Designing a minibinder against macrophage migration inhibitory factor

A phenylalanine sits on an open strand of this target, offering both a backbone to pair with and an aromatic ring to lean against. Around it are a helix bearing lysines and a short tail that carries a cysteine. The protein is macrophage migration inhibitory factor from Neoheterodontei, a group of bivalves, and the binder has 81 residues.

The target sequence: MMPRFAIVMRTNIEKLDDKTTFLKNTSQYLSKRLETEEKSLSLELQTGVCIMRGGSMDKAFNIDIHHNTDSVDKVTKVQIAEDIATFINKELNINIDKTLVLFFDTRKCS

The starting binder: GPYYFELDFPAEQRAFRRLDDAARRGAPPAELARRAQRFHRLVRRRARANPDDEEVQDNLRQVVAYLRADYGPRVGIDFEQ

Structure prediction before any mutation:
């Protein structure tokens, strides 16, 4: 069975110039990075969310990754988180230190 | 680097969700403190029950870093491992 991911993204950026383009780019990137198909991804983006990180209201990004796969383990979680933070830095100019990546295994009664 | 952690246990997931939802609602610092402390205690309890599990210990470190960054100043608590 192809791995499935339900992904919720939140940022304190109030307004992205082109949310559709960001979502398309993110879908393409994540399908490749997570070794799945775009049709197996569900992406939600919430902008204008009140986020303070490190006592700062600087641009920040949160991504919740709901997955059903064994390929997300302690070694790959770190690598995935670093790679996603790098992608978000490139796309949105959000400092890597301002990105949070959460993993939820849906098979474990999320 | 980025913050990252995994929430595989239902009680931890619920505690995190309640904290995150409260923050998004603009809940007062007292509620945020209570919910952050509940989440913190659950993660710490599991880590203390599994002292030799490196993944569990790293997860606690990351949760503490997250709580210090996102909630510590807001609620006046110094979250510790």
């Amino acid at each position: 069975m192809m791995p499935r991911f339900a992904i919720v993204m939140r940022t304190n950026i109030e307004k992205l110039d082109d949310k559709t383009t960001f979502l398309k780019n993110t879908s393409q990137y994540l399908s490749k990075r997570l070794e799945t198909e775009e049709k197996s991804l569900s992406l939600e983006l919430q902008t204008g969310v009140c986020i303070m990180r490190g006592g700062s209201m600087d641009k920040a990004f949160n991504i919740d990754i709901h997955h059903n796969t064994d390929s997300v383990d302690k070694v790959t979680k770190v690598q995935i988180a670093e790679d996603i933070a790098t992608f978000i830095n490139k796309e949105l100019n959000i400092n890597i230190d301002k990105t949070l990546v959460l993993f939820f295994d849906t098979r474990k009664c999320s | 680097g980025p913050y990252y952690f995994e929430l595989d246990f239902p009680a931890e997931q619920r505690a995190f969700r309640r904290l995150d939802d409260a923050a998004r609602r603009g809940a007062p610092p007292a509620e945020l403190a209570r919910r952050a402390q509940r989440f913190h205690r659950l993660v710490r309890r599991r880590a203390r029950a599994n002292p030799d599990d490196e993944e569990v210990q790293d997860n606690l470190r990351q949760v503490v870093a997250y709580l210090r960054a996102d909630y510590g100043p807001r609620v006046g608590i110094d979250f510790e491992q």

That phenylalanine is the target's Phe103. The binder's first strand runs alongside it, pairing with the backbone of target Thr99, Val101 and Phe103, while the binder's first and third helices touch the surrounding surface. All structures and binding outcomes here come from computation, with nothing measured. Each mutant carries one or two swaps in the binder and is compared with the current lead, initially the starting design.

1. Glu6→Leu is expected to help. On the binder's strand, the glutamate forms a salt bridge with target Lys77 but also lies near the negative charge of target Asp105. Leucine gives up the bridge and stays against Lys77 and Phe103, while binder Asp8 gains a hydrogen bond to the Asp105 backbone. Removing the repulsion may be worth more than the bridge. This mutant becomes the current lead.

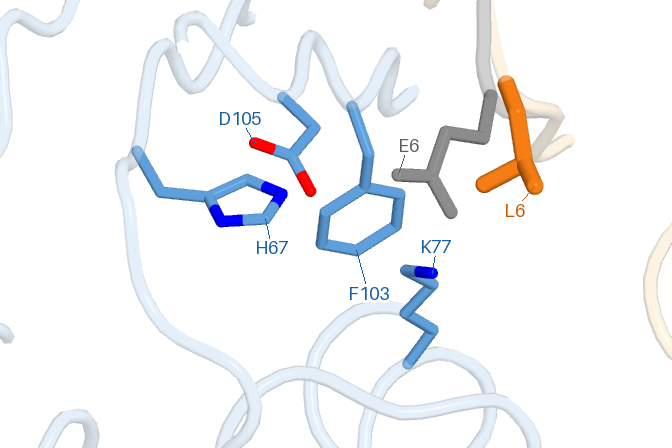
Glu6→Leu beside target Lys77, Phe103 and Asp105, with the old side chain in gray, the new one in orange and target residues in blue. Dashes in these pictures mark polar contacts in a single prediction; some don't hold up in repeat predictions, and the text doesn't count them.

2. The calculation strongly disfavors Pro2→Arg. Just ahead of the binder's strand, the proline nestles among target Ala81, Glu82, Ala85, Ile96 and Thr99. With arginine, the model cannot place the binder reliably, so there are no new contacts to read. A long, charged side chain probably fits poorly in this mostly nonpolar hollow.

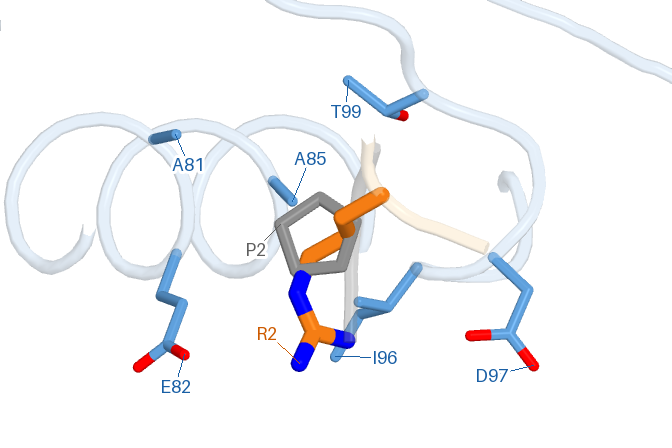
Pro2→Arg with target Ala81, Glu82, Ala85, Ile96 and Thr99.

3. Pro10→Gln/Glu54→Asp is expected to hurt a great deal. Pro10, in the binder's first helix, only grazes target Cys109, whereas glutamine rests against it and hydrogen-bonds to its backbone. In the third helix, either acid at position 54 just brushes target Lys74. These contacts do not explain the decline, though losing proline's rigidity could contribute.

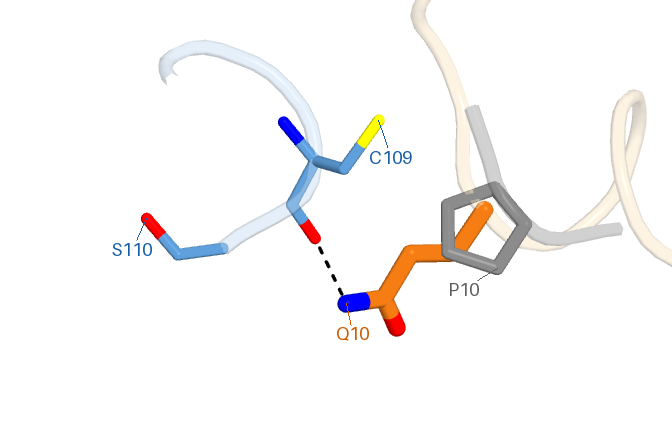
Pro10→Gln near target Cys109 and Ser110.

4. Pro10→Asn/Arg24→Ile is heavily disfavored. Asparagine trades the light touch on target Cys109 for hydrogen bonds with Ser110. Isoleucine, further along the binder's first helix, removes a positive charge near target Arg10, which now forms a salt bridge with binder Asp20. These look like gains, but binder Asp8 loses some contact with target Asp105, and neither swap can be singled out as the cause.

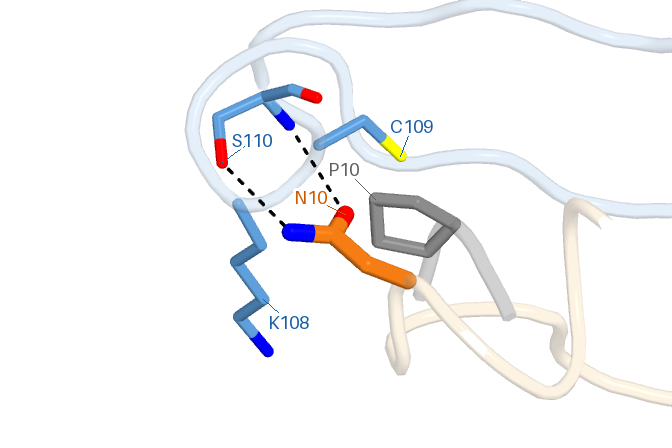
Pro10→Asn near target Lys108, Cys109 and Ser110.

5. With Leu7→Gly/Arg61→His, the calculation predicts a large setback. Glycine, just past the binder's strand, keeps the backbone pairing with target Phe103 but has no side chain to cover Phe104 as leucine does. Histidine removes a third-helix charge near target Lys74 and makes no lasting contact. The bare ring and a floppier backbone are plausible costs, although the swaps are not tested apart.

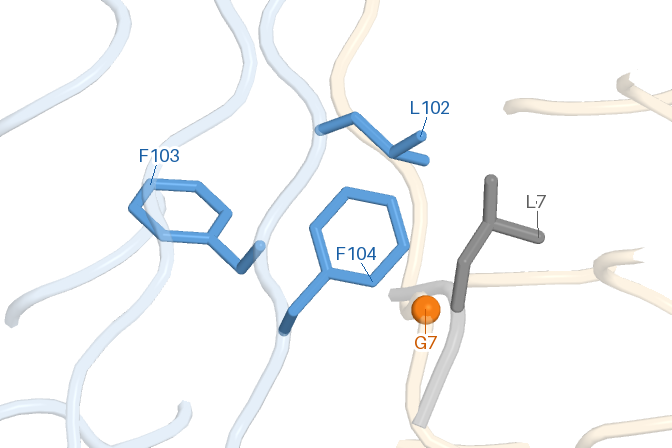
Leu7→Gly beside target Leu102, Phe103 and Phe104.

6. Phe9→Leu/Arg24→Gln is expected to hurt. In the loop after the binder's strand, Phe9 lies against target Lys108, a contact the smaller leucine does not maintain. Glutamine takes away the like charge near target Arg10 but hardly reaches that residue. Any electrostatic relief seems too small to offset what the pair loses.

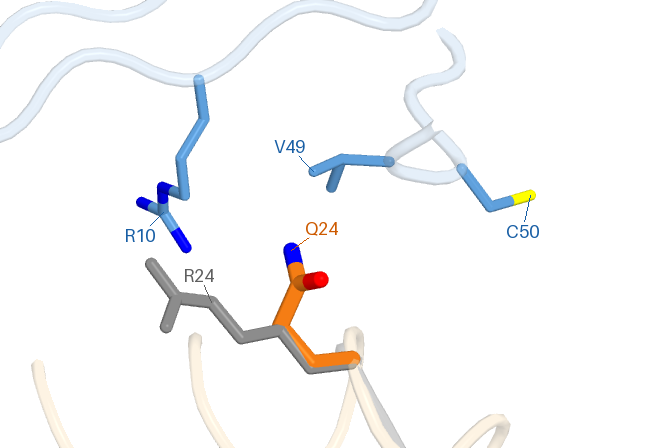
Arg24→Gln near target Arg10, Val49 and Cys50, with the old binder superimposed on the new pose.

7. Arg24→Tyr, made alone, is strongly disfavored by the calculation. Tyrosine ends the close approach to target Arg10 and settles against Val49, while binder Asp8 and Asp58 lose contact with target Asp105 and Lys74, respectively. The local contacts give no clear reason for so large a drop. They do show that removing a like-charge pair need not improve a design.

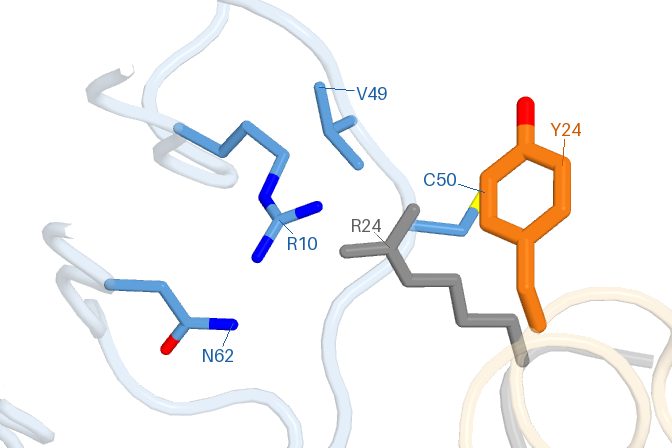
Arg24→Tyr among target Arg10, Val49, Cys50 and Asn62.

8. Leu6→Ser/Gln13→Arg is expected to help greatly. Serine replaces leucine's nonpolar contact with target Lys77 and Phe103 with a hydrogen bond to Lys77. In the binder's first helix, arginine keeps glutamine's contact with target Phe104 and extends to Cys109. Serine may succeed by engaging the lysine without putting an acid back near Asp105, but the two swaps share the credit. Both carry forward in the current lead.

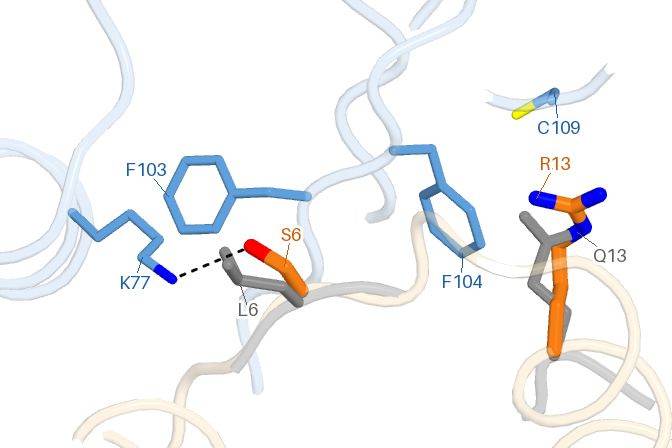
Leu6→Ser/Gln13→Arg with target Lys77, Phe103, Phe104 and Cys109.

9. The calculation comes down hard against Phe5→Thr/Leu7→Ala. In the current lead, these binder residues cover target Leu100, Leu102 and Phe104 while their backbones pair with the target strand. Shrinking both leaves no dependable binding pose. This suggests that the strand pairing needs nonpolar bulk to support it.

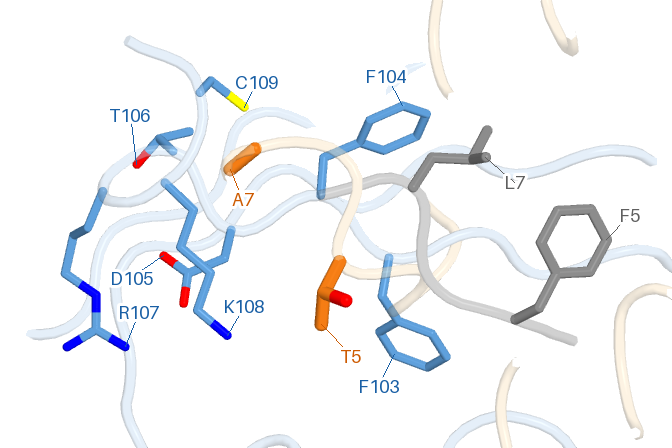
Phe5→Thr/Leu7→Ala superimposed on the earlier design's pose, near target Phe103, Phe104, Asp105 and Lys108.

10. Ser6→Tyr/Glu55→Ser is expected to hurt badly. Tyrosine lies against target Lys77 and Phe103 but loses serine's hydrogen bond. Glu55, in the binder's third helix, touches target Asp73 and Lys74 and hydrogen-bonds to the Lys74 backbone; serine there keeps only a touch on Lys74. Losing these polar links may outweigh the added aromatic surface.

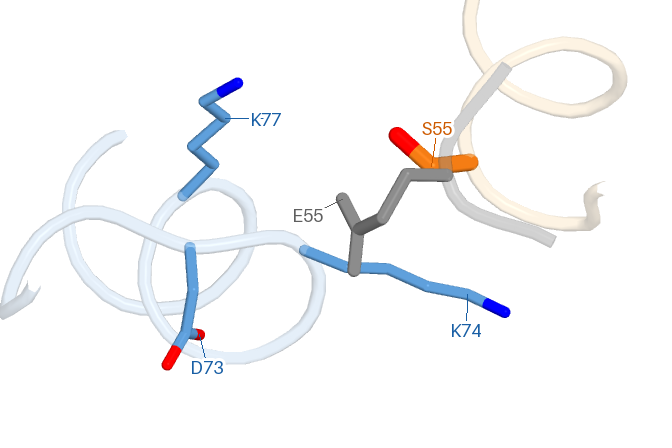
Glu55→Ser near target Asp73, Lys74 and Lys77.

11. Ala69→Glu is expected to make little difference. The alanine, in the binder's third helix, skims the target loop at Gly54 and Gly55. Glutamate makes fuller contact with Gly54 but forms no salt bridge, which may be why it brings no benefit. The current lead keeps alanine.

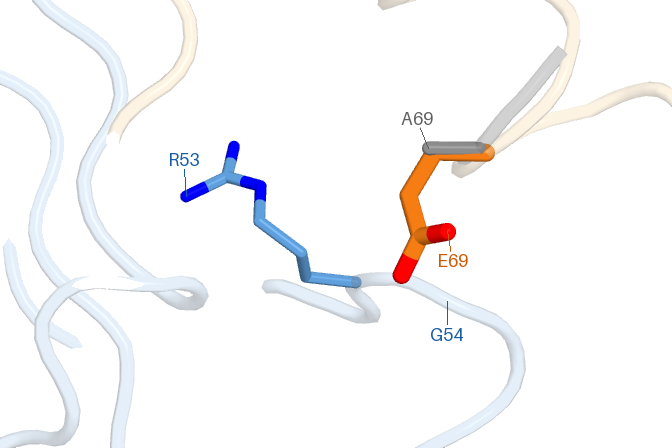
Ala69→Glu beside target Arg53 and Gly54.

12. Gly1→Arg/Tyr3→Arg is neither favored nor disfavored. At the binder's tip, arginine loses glycine's backbone hydrogen bond to target Asp97 and makes only glancing contacts. At position 3, arginine drops tyrosine's contact with target Arg53 and Leu100 but preserves the backbone pairing with Thr99 and Val101. New contacts with target Phe103 and Lys108 elsewhere may compensate. Neither swap is kept.

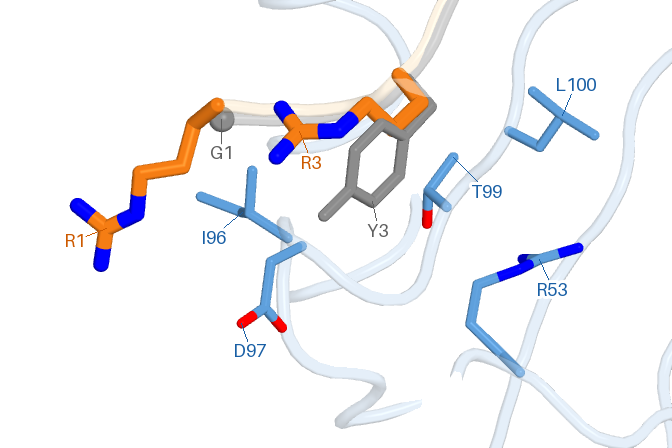
Gly1→Arg/Tyr3→Arg with target Arg53, Asp97, Thr99 and Leu100.

13. A steep loss is predicted for Pro2→Thr. Threonine still touches target Ala81, Ala85 and Thr99 and adds a hydrogen bond to the Ile96 backbone, but it loses proline's snug contact with Glu82 and Ile96. Together with the arginine mutant, this suggests that the hollow suits proline's compact, rigid ring better than a polar side chain.

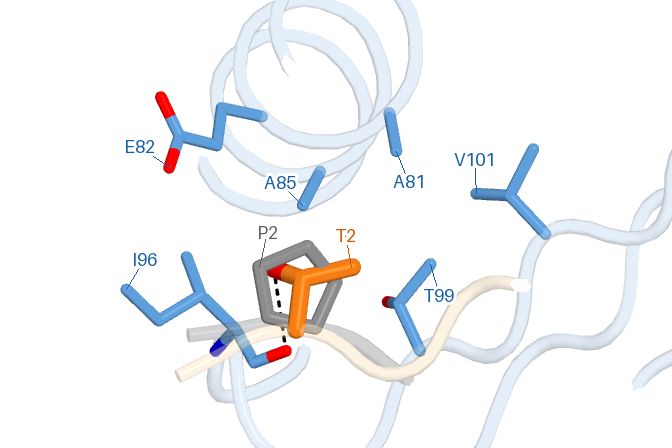
Pro2→Thr among target Ala81, Glu82, Ala85, Ile96 and Thr99.

14. Asp8→Met/Glu55→Leu is sharply disfavored. From the binder's loop, Asp8 hydrogen-bonds to the backbone of target Asp105 and forms a salt bridge with Lys108; methionine does neither and merely grazes the lysine. Leucine at position 55 stays against target Lys74 but cannot bond to its backbone. Both swaps put nonpolar groups where polar ones have partners, a likely source of the penalty.

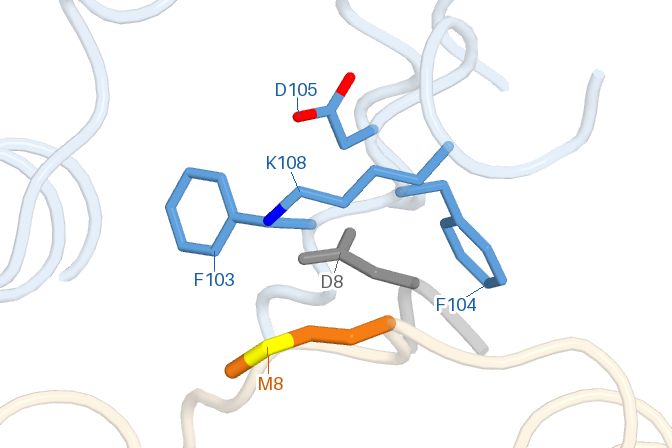
Asp8→Met near target Phe104, Asp105 and Lys108.

15. Asp8→Pro/Arg24→Ile is expected to do serious harm. Proline also forfeits the hydrogen bond to target Asp105 and the salt bridge to Lys108. Isoleucine retains the contact with target Val49 that Arg24 makes in the current lead, and binder Asp20 again pairs with target Arg10. The aspartate's lost bonds are a reasonable suspect, but replacing Arg24 has also gone poorly each time.

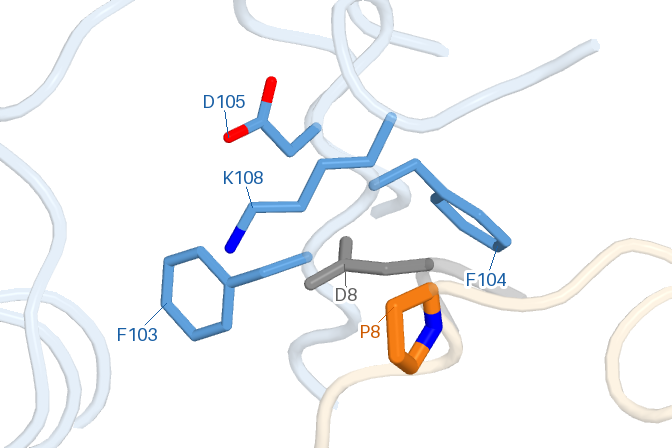
Asp8→Pro near target Phe104, Asp105 and Lys108.

16. The calculation disfavors Tyr4→Ile/Asn59→Tyr. Tyr4 reaches from the binder's strand to target Lys77, Val78, Ala81 and Val101. Isoleucine keeps Val78 and Ala81 and picks up Phe103, but lets go of Lys77 and Val101. In the third helix, the new tyrosine loses asparagine's faint contact with target Lys77. A broad ring at position 4 may better span the gap between the target's helix and strand.

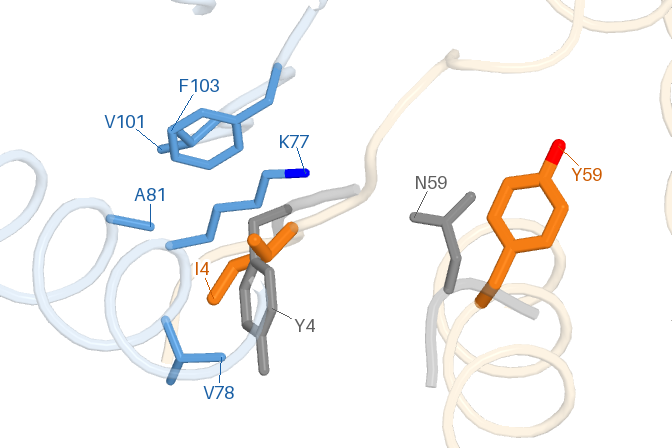
Tyr4→Ile/Asn59→Tyr with target Lys77, Val78, Ala81, Val101 and Phe103.

17. On its own, Glu55→Arg is expected to hurt. Reversing the charge removes the repulsion from target Asp73, yet arginine scarcely meets that aspartate and loses both the close contact and the hydrogen bond with Lys74. Serine and leucine lose that bond too, consistent with glutamate suiting this lysine-rich part of the target.

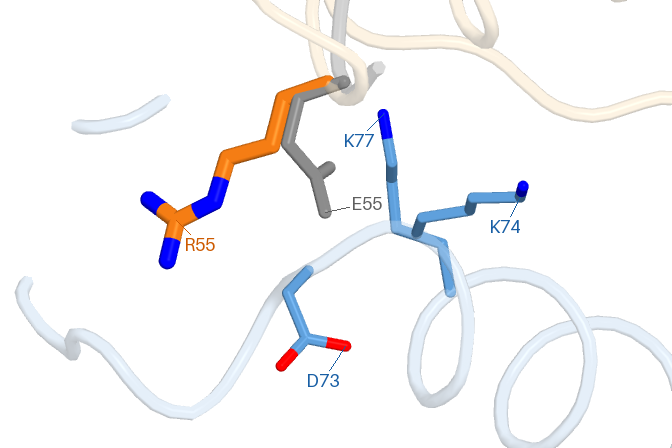
Glu55→Arg near target Asp73, Lys74 and Lys77.

18. Phe5→Leu/Asp70→Ser is disfavored. Leucine preserves the strand pairing and the contacts with target Leu100 and Leu102. In the binder's third helix, serine bonds to target Gly54 through its backbone but loses aspartate's salt bridge with Arg53. That bridge is the most visible loss, though the smaller side chain at position 5 could also matter.

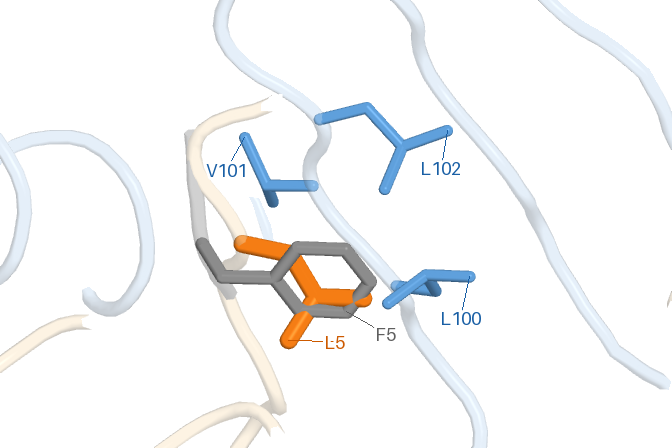
Phe5→Leu beside target Leu100, Val101 and Leu102.

19. Tyr3→Ile/Leu7→Val is favored by the calculation. Isoleucine gives up tyrosine's contact with target Arg53 but stays on Leu100, and valine covers target Phe104 as leucine does. Both keep their backbone pairing. Binder Arg13 gains a hydrogen bond to the target Asp105 backbone, and binder Pro10 and Phe16 gain contact with target Cys109 and Phe104, respectively. Beta-branched side chains suit extended backbones, so the pair may steady the strand. This mutant becomes the current lead.

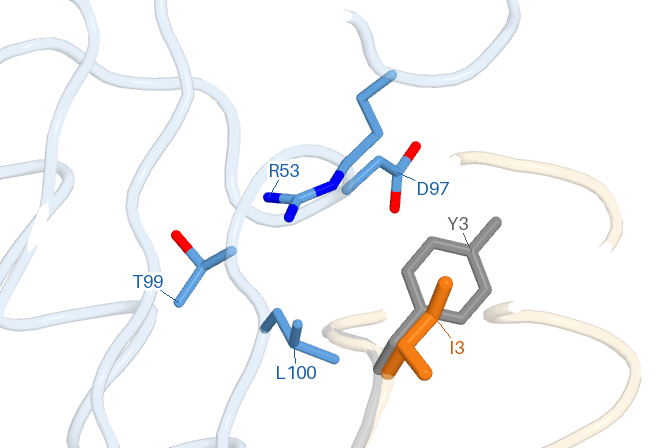
Tyr3→Ile with target Arg53, Asp97, Thr99 and Leu100.

That last mutant is the best design overall. It differs from the start by Tyr3→Ile/Glu6→Ser/Leu7→Val/Gln13→Arg, is strongly favored over it, and has a confidently predicted interface.

The final binder: GPIYFSVDFPAERRAFRRLDDAARRGAPPAELARRAQRFHRLVRRRARANPDDEEVQDNLRQVVAYLRADYGPRVGIDFEQ

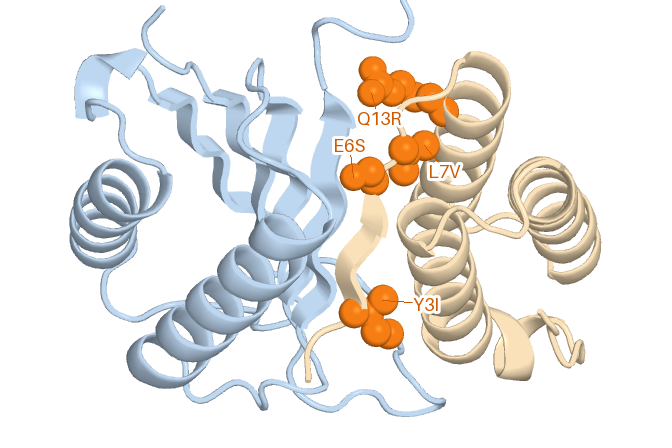
The final complex, with the target in pale blue, the binder in pale orange and the side chains that differ from the start as orange spheres.

So what does this target want? The predictions favor a binder strand that pairs with target Thr99, Val101 and Phe103, backed by nonpolar side chains. In the best design, binder Ile3, Phe5 and Val7 cover target Leu100, Leu102 and Phe104, with support from binder Phe16 and Tyr66. On the other face, the predictions favor a compact proline at binder position 2 and probably an aromatic ring at position 4, both against the target helix.

Around that core, the predictions favor well-placed polar groups: a small, neutral serine at binder position 6 for target Lys77, Asp8 and Arg13 for the Asp105 backbone, Glu55 for the helix lysines and Asp70 for Arg53. Only Glu55 among these is supported by a swap made alone, so the rest are less certain.

The predictions argue against an acid at binder position 6, very small side chains at 5 and 7, and nonpolar replacements at 8 and 55. They also favor leaving binder Pro10 and Arg24 in place, even though the contacts do not show why. An extra hydrogen bond or one less repulsion is not enough to recommend a swap here, since mutants offering each are predicted to bind less well.